Q: What surface does the binder cover on its target, the DNA polymerase III delta subunit from Bacteroidota?

A: A patch of helices, strands and loops, where aromatic and methionine side chains lie among charged ones. The structures and binding effects here are computed estimates that would need experimental confirmation.

Q: The target sequence is MDEVKQLVTDIKQKKLKPIYFLMGEEPYYIDKISNFIEDTVLSEEERGFNQMVLYGRDITIDDIVSNAKRYPMMAEYQVVIVKEAQDLSRTIEKLAVYADHPQPTTILVVNYKYKKIDKRKALYKALKNNGVVYESKKLYENK

The starting minibinder is DFIRELFEEFFGDIEDEERRRKVEREFLRLFRALRRYMLARGASEEEIREVLRARARRFKQKYRYQVLEERRRAAQ

A model of the two together, with the target as the first chain:
Amino acid sequence: MDEVKQLVTDIKQKKLKPIYFLMGEEPYYIDKISNFIEDTVLSEEERGFNQMVLYGRDITIDDIVSNAKRYPMMAEYQVVIVKEAQDLSRTIEKLAVYADHPQPTTILVVNYKYKKIDKRKALYKALKNNGVVYESKKLYENK
Amino acid sequence: DFIRELFEEFFGDIEDEERRRKVEREFLRLFRALRRYMLARGASEEEIREVLRARARRFKQKYRYQVLEERRRAAQ
């Protein structure tokens, strides 16, 4: 909860990271952060050329990297949002090479629902060094 | 004009009239804005055409992903 508020505040203040890897069993906060980035980082005028929404079942990790390495047009940033990235779970660790050296003019958002990546492997370490890794956990209190 | 020619090249195969009009309006708006932006910065006509074509390819890819998702939702 407080971590989500801090991420939103940072984004509002243009304290942007090149990668937001949003994982975990509770999709609500993954969607909240992802939708906030999708709706606010770029102006409506900028989104036409500079924002792309991809779905994990349509693409490979190489496709994500190819899109993420491109430069924005008439904007400071491009935004690449990968929805349903858990569909890429078998190959997700391949993203580590990009995460070690991300494109500074790209905001890559990865929605990795219902699953977590291994904290001992290269991808997690690269994300901790260069971006945001956020784990959305289940709520345990009575509703 | 060149932007209309690009639209026909990349999106001339859209069969649904409503979808075609919606894509056309967005395409023309965005690409005319990009052309104006490049002209204001001294780009040559050759440079403008090259950039517009490259961006049309990317815009079509974005459209393809949107269509795939729409079809999945309709099939549910």
């Amino acid at each position: 909860m407080d971590e989500v508020k801090q991420l939103v505040t940072d984004i509002k203040q243009k304290k942007l990271k090149p990668i937001y890897f949003l994982m975990g069993e509770e999709p609500y906060y993954i969607d909240k952060i992802s939708n906030f980035i999708e709706d606010t980082v770029l102006s409506e005028e900028e989104r036409g050329f500079n924002q792309m929404v991809l779905y994990g079942r349509d693409i490979t990790i190489d496709d994500i990297v190819s899109n993420a390495k491109r430069y924005p047009m008439m904007a400071e940033y491009q935004v690449v949002i990968v929805k349903e990235a858990q569909d890429l779970s078998r190959t997700i660790e391949k993203l580590a090479v990009y995460a070690d050296h991300p494109q500074p003019t790209t905001i890559l958002v990865v929605n990795y629902k219902y699953k977590k990546i291994d904290k001992r492997k290269a991808l997690y370490k690269a994300l901790k060094n260069n971006g945001v890794v956020y784990e959305s956990k289940k709520l345990y209190e009575n509703k | 004009d060149f932007i209309r020619e690009l639209f026909e090249e990349f999106f001339g195969d859209i069969e649904d009239e409503e979808r075609r009009r919606k894509v056309e309006r967005e395409f023309l708006r965005l690409f005319r804005a990009l052309r104006r932006y490049m002209l204001a910065r001294g780009a040559s006509e050759e440079e403008i055409r090259e950039v517009l074509r490259a961006r049309a390819r990317r815009f079509k890819q974005k459209y393809r992903y949107q269509v795939l998702e729409e079809r999945r939702r309709a099939a549910q």

How do they meet?

A: The binder's second helix lies against target G48, F49, M73 and M74. Its third helix runs from target F49 and R70 past the Q51 to Y55 strand and on to R57 and D58.

Q: The first candidate makes three swaps in that third helix: R57A, L68A and E69P. Binder R57 has no steady contact, L68 grazes target D58, and E69 rests on target Y55. How would you categorise it?

A: Strongly affinity-reducing, by prediction. No reliable bound arrangement emerges. Proline lacks the backbone NH that a helix needs, making E69P a suspect, though the three swaps cannot be separated.

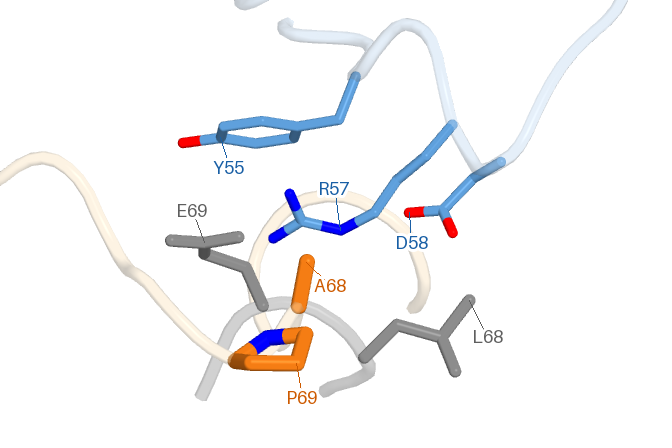
Binder swaps E69P and L68A near target Y55, R57 and D58, with old side chains gray, new ones orange and target residues blue. The close-ups each come from a single predicted structure, whose polar contacts are dashed; the text follows the consensus of the predictions, so the two can differ.

Q: Binder L30 and F31 both touch target F49, with L30 also on G48, while Y65 lies on target L54, D58 and I59. Does binding get worse or better with L30I, F31R and Y65F?

A: Much worse, most likely, and the binder's placement becomes uncertain. F31R puts a charge against a nonpolar ring, which may cost more than the two conservative swaps.

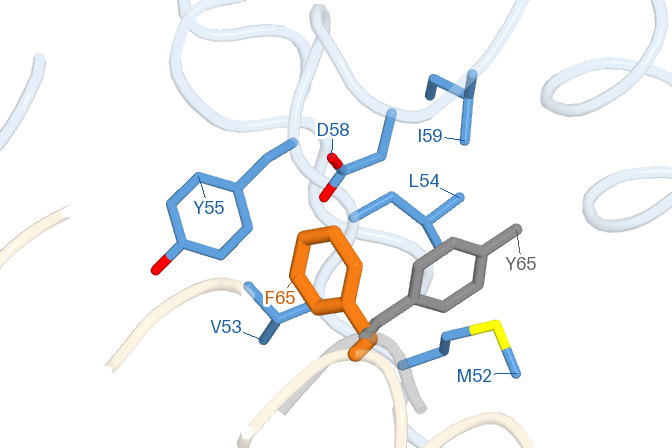
Y65F, overlaid on the earlier pose, near target L54, D58 and I59.

Q: Binder R55 hydrogen-bonds to the backbone of target F49 and Y71 and leans on F49 and M73. Where does R55W, paired with E69P at the Y55 contact, land relative to the running best?

A: Far below it in the predictions, with no dependable pose. Either the lost arginine hydrogen bonds or a proline-distorted helix could be responsible.

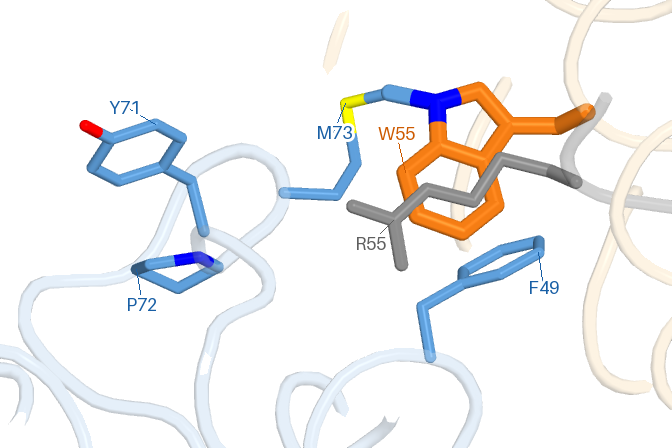
R55W near target F49, Y71 and M73.

Q: Now R55W comes with A54R, at a binder position without steady target contact. Does this retain, exceed or fall short of the running best?

A: It is predicted to exceed it by far, and becomes the running best. W55 gives up the hydrogen bonds but covers target F49 and M73, and binder R72 gains contact with target Y55. R54 makes no steady contact. A broad indole plausibly suits these nonpolar neighbours, although A54R may contribute. This also casts suspicion on the proline in the previous candidate.

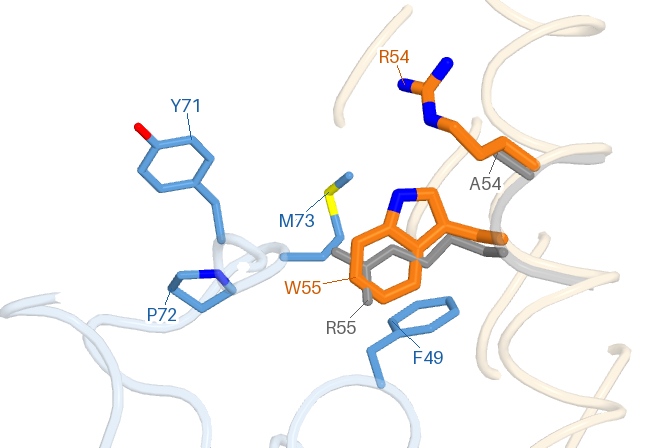
R55W and A54R near target F49, Y71 and M73.

Q: Binder E26 brushes target G48, F31 sits on F49, and L68 grazes D58. What category fits E26D, F31Y and L68A?

A: Sharply affinity-reducing, as modelled, without a trustworthy pose. Tyrosine's hydroxyl may be unwelcome beside target F49, but no swap is tested alone.

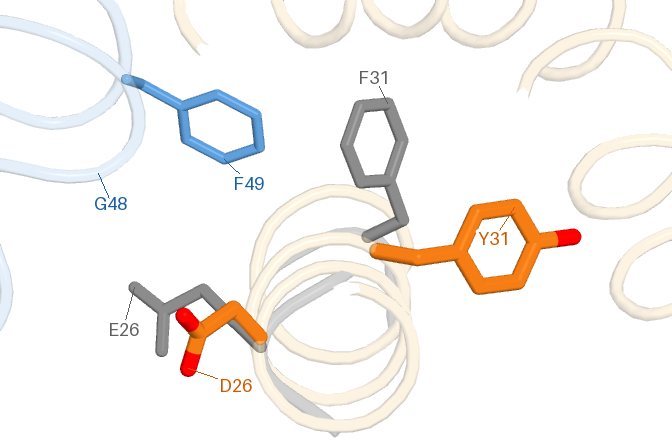
F31Y and E26D, overlaid on the earlier pose, near target G48 and F49.

Q: Binder F59 only skims target G48, as L68 does D58. Is binding worse or better with F59I and L68A?

A: Most likely far worse, with no convincing placement. Such faint contacts do not explain so large a drop.

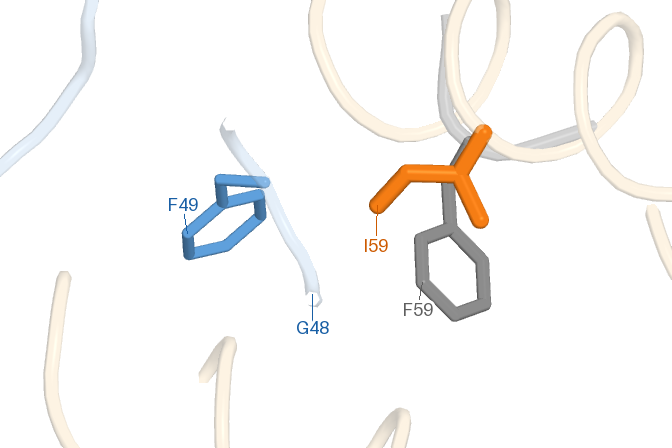
F59I, overlaid on the earlier pose, near target G48 and F49.

Q: Binder R58 lies against target R70, positive beside positive. Binder E69 touches target Y55 and here forms a salt bridge with K83. Where do R58V and E69P land?

A: Far below the running best, as computed. V58 still touches target R70, but P69 loses both of the glutamate's contacts, and binder R72 leaves Y55. Damage at this end of the helix probably outweighs any relief of charge repulsion.

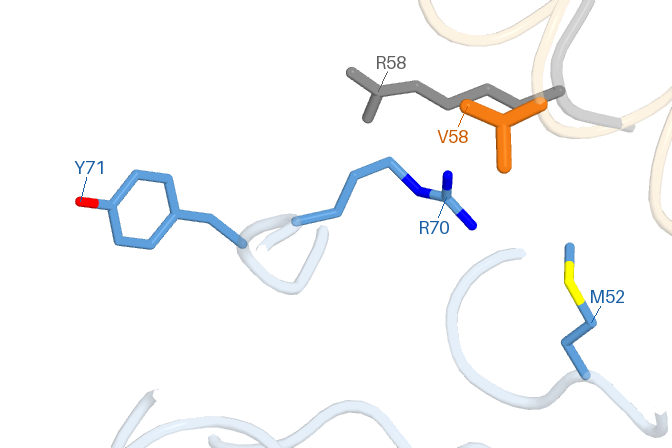
R58V near target M52, R70 and Y71.

Q: Suppose R58V, beside target R70, joins F59I and L68A, at the light G48 and D58 contacts. Does that retain, exceed or fall short of the running best?

A: It exceeds it in the predictions, and all three swaps carry forward. V58 stays on target R70, binder I59 reaches F49, and A68 still grazes D58. Binder W55 adds contact with R70, while R72 leaves Y55. The other two swaps fared badly without R58V, so valine makes the difference in this combination, probably by removing repulsion while keeping a surface against the target arginine.

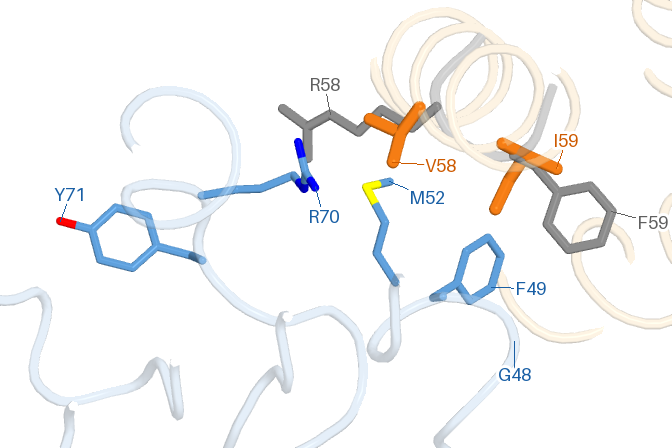
R58V and F59I near target G48, F49 and R70.

Q: Binder R57 and R64 have no steady target contact, and E69 rests on target Y55. How do you categorise R57A, R64K and E69P?

A: Predicted to be strongly affinity-reducing, with the pose unresolved. Only the proline replaces a contacting residue, which again suggests that the helix needs to stay regular there.

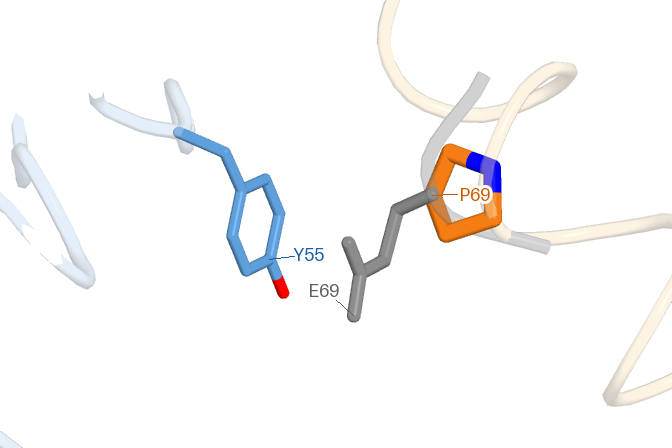
E69P, overlaid on the earlier pose, near target Y55.

Q: Binder A43, in a loop, and L52, in the third helix, also lack steady contact. Is binding worse or better when A43Y and L52M accompany E69P?

A: Much worse, most likely, and no clear pose forms. Proline has now fared badly with varied partners, making it the probable common cause.

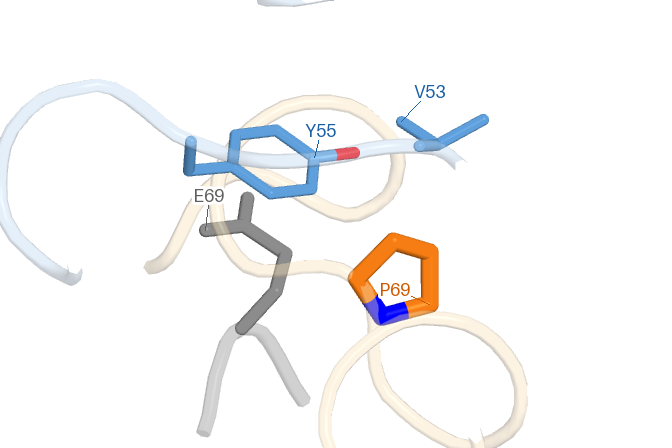
E69P, overlaid on the earlier pose, near target V53 and Y55.

Q: Binder L30 covers target G48 and F49, V58 meets R70, and E69 meets Y55. Where does the L30F, V58T and E69A variant land?

A: Far below the running best, by prediction, with its position in doubt. Phenylalanine may crowd the close approach to target G48, and alanine offers Y55 little surface. Threonine's share is unknown.

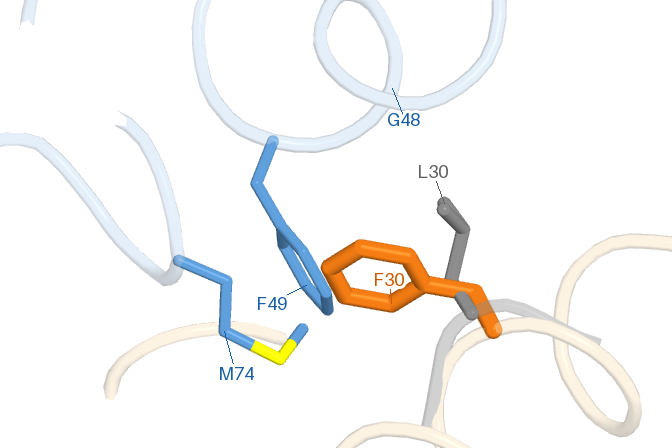
L30F, overlaid on the earlier pose, near target G48, F49 and M74.

Q: Binder R72 lies against like-charged target R57 but forms a salt bridge with D58. Does R72Q, with F31M at the F49 contact and E69L at the Y55 contact, retain, exceed or fall short of the running best?

A: It is expected to fall far short, and has no reliable pose. Neutral glutamine cannot keep the salt bridge, and methionine lacks a ring to set against target F49. Either loss could matter, as could the leucine.

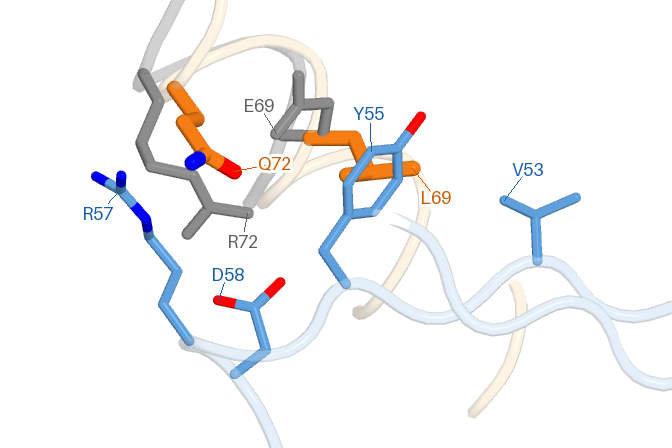
R72Q and E69L, overlaid on the earlier pose, near target Y55, R57 and D58.

Q: Binder K62 hydrogen-bonds to the backbone of target R47, G48 and Q51 and touches M52. Binder L34 spans target F49, M73 and M74, with F31 also on F49. How would you categorise F31M, L34V and K62F?

A: Heavily affinity-reducing in the predictions, with no settled placement. Lysine's amino group suits a cluster of backbone carbonyls, to which phenylalanine's ring can donate no hydrogen bonds. The other swaps may also thin the packing around target F49.

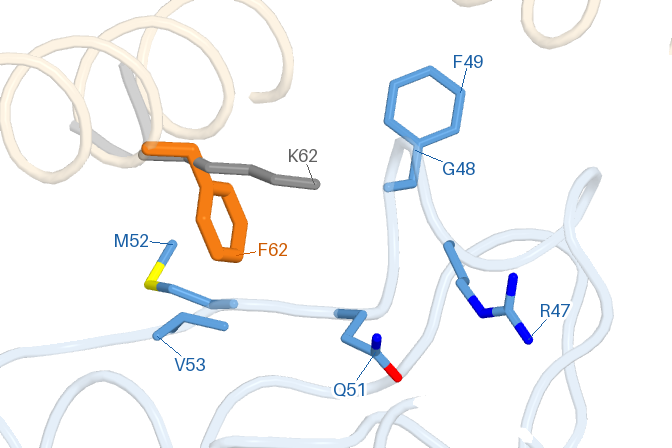
K62F, overlaid on the earlier pose, near target R47, G48, Q51 and M52.

Q: Binder R35, in the second helix, and R57 have no steady contact, while E69 rests on target Y55. Does binding get worse or better with R35E, R57E and E69H?

A: Better, most likely, and this becomes the running best. H69 both lies against target Y55 and hydrogen-bonds to it, as a polar ring can, though binder Y65 loses contact with D58. Neither new glutamate touches the target steadily. Histidine offers the most visible explanation, but the binder's reduced positive charge could also help near the target's arginines.

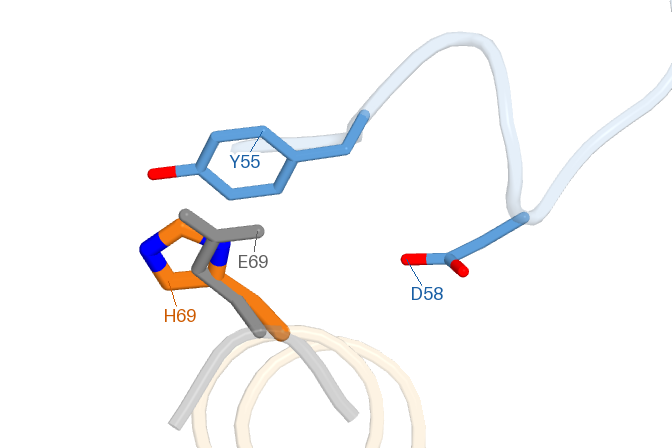
E69H near target Y55 and D58.

Q: Binder L34 touches target F49, M73 and M74, and binder I59 touches F49. Where does the variant with L34M and I59T land?

A: Far below the running best, as modelled. M34 keeps target F49 and M73 but loses M74, and the smaller, polar T59 hardly reaches F49. Both changes appear to loosen the nonpolar cluster.

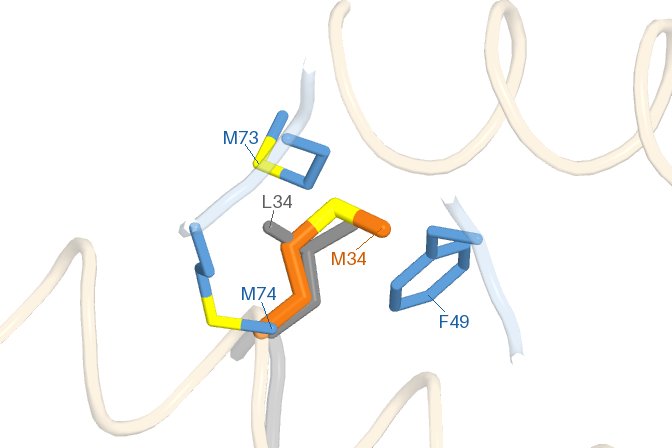
L34M near target F49, M73 and M74.

Q: Besides L34, binder Y37 touches target M74, and Y65 now lies on target M52, L54 and I59. Do L34N, Y37Q and Y65W retain, exceed or fall short of the running best?

A: They fall far short, by prediction, leaving no credible pose. Polar amides are probably poor partners for the target's methionines, and tryptophan may be too bulky for the tyrosine's site.

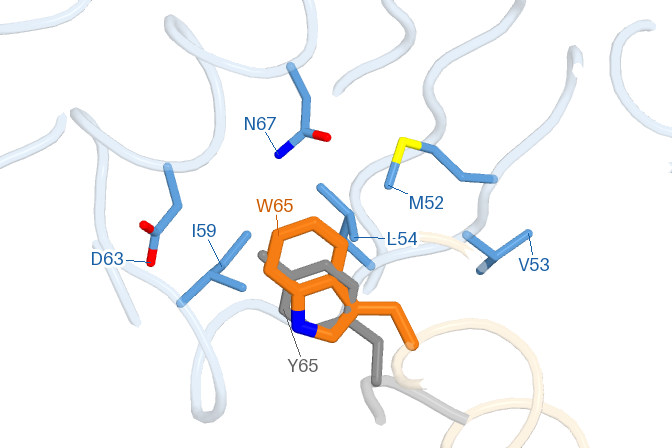
Y65W near target M52, L54 and I59.

Q: Take Y65R at that same nonpolar site, A68N where the binder grazes target D58, and R72Y at the salt bridge to D58. Which category applies?

A: Strongly affinity-reducing, as computed, and the pose is uncertain. Placing a charge among nonpolar side chains and removing the salt bridge are both plausible causes.

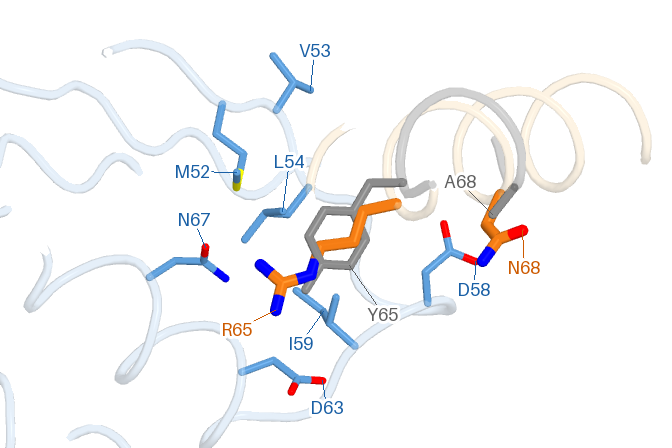
Y65R and A68N, overlaid on the earlier pose, near target M52, L54, D58 and I59.

Q: Binder L30 sits on target G48 and F49, and Q61 brushes N67 and R70. Is binding worse or better with L30M and Q61K?

A: Much worse, most likely. M30 keeps both contacts, but K61 has no steady partner, and binder W55 loses target R70. A new positive charge may push that arginine away, although methionine could also fit less snugly.

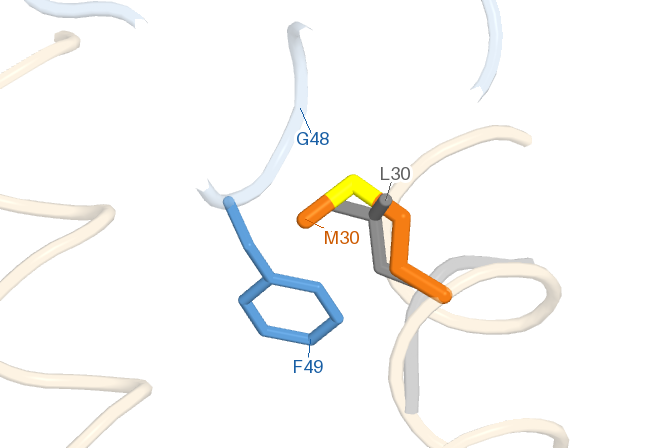
L30M near target G48 and F49.

Q: Which design is best overall?

A: The one carrying R35E, A54R, R55W, R57E, R58V, F59I, L68A and E69H. It is predicted to bind far better than the start, with a confidently modelled interface. Its sequence is DFIRELFEEFFGDIEDEERRRKVEREFLRLFRALERYMLARGASEEEIREVLRRWAEVIKQKYRYQVAHERRRAAQ

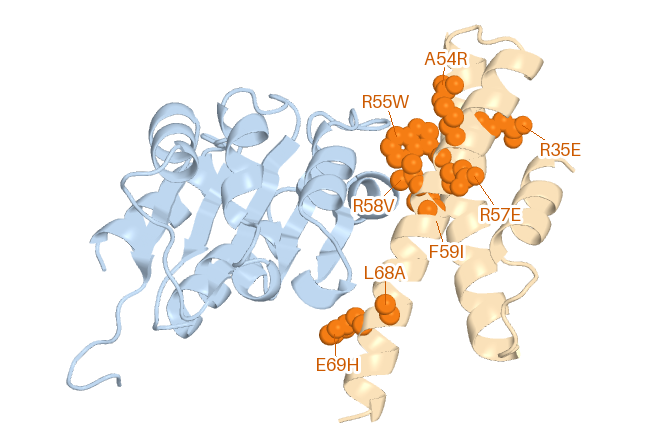
The whole final complex, with the target pale blue, the binder pale orange and side chains that differ from the start as orange spheres.

Q: What does this target want from a binder?

A: The predictions favor close nonpolar packing around target F49, M73 and M74, supplied by binder L30, F31, L34, Y37, W55 and I59. Beside target R70, they favor an uncharged valine at binder position 58. Further along, they favor K62 donating hydrogen bonds to the target backbone, Y65 covering target M52, L54 and I59, H69 pairing with target Y55, and R72 forming a salt bridge with target D58.

They disfavor proline at binder position 69, polar or charged replacements in the nonpolar clusters, and positive charge near target R70. Even conservative swaps at binder positions 30, 31 and 34 appear only in poorly performing candidates. Because every candidate combines swaps, these preferences are inferences, and a swap's predicted effect can depend on its partners.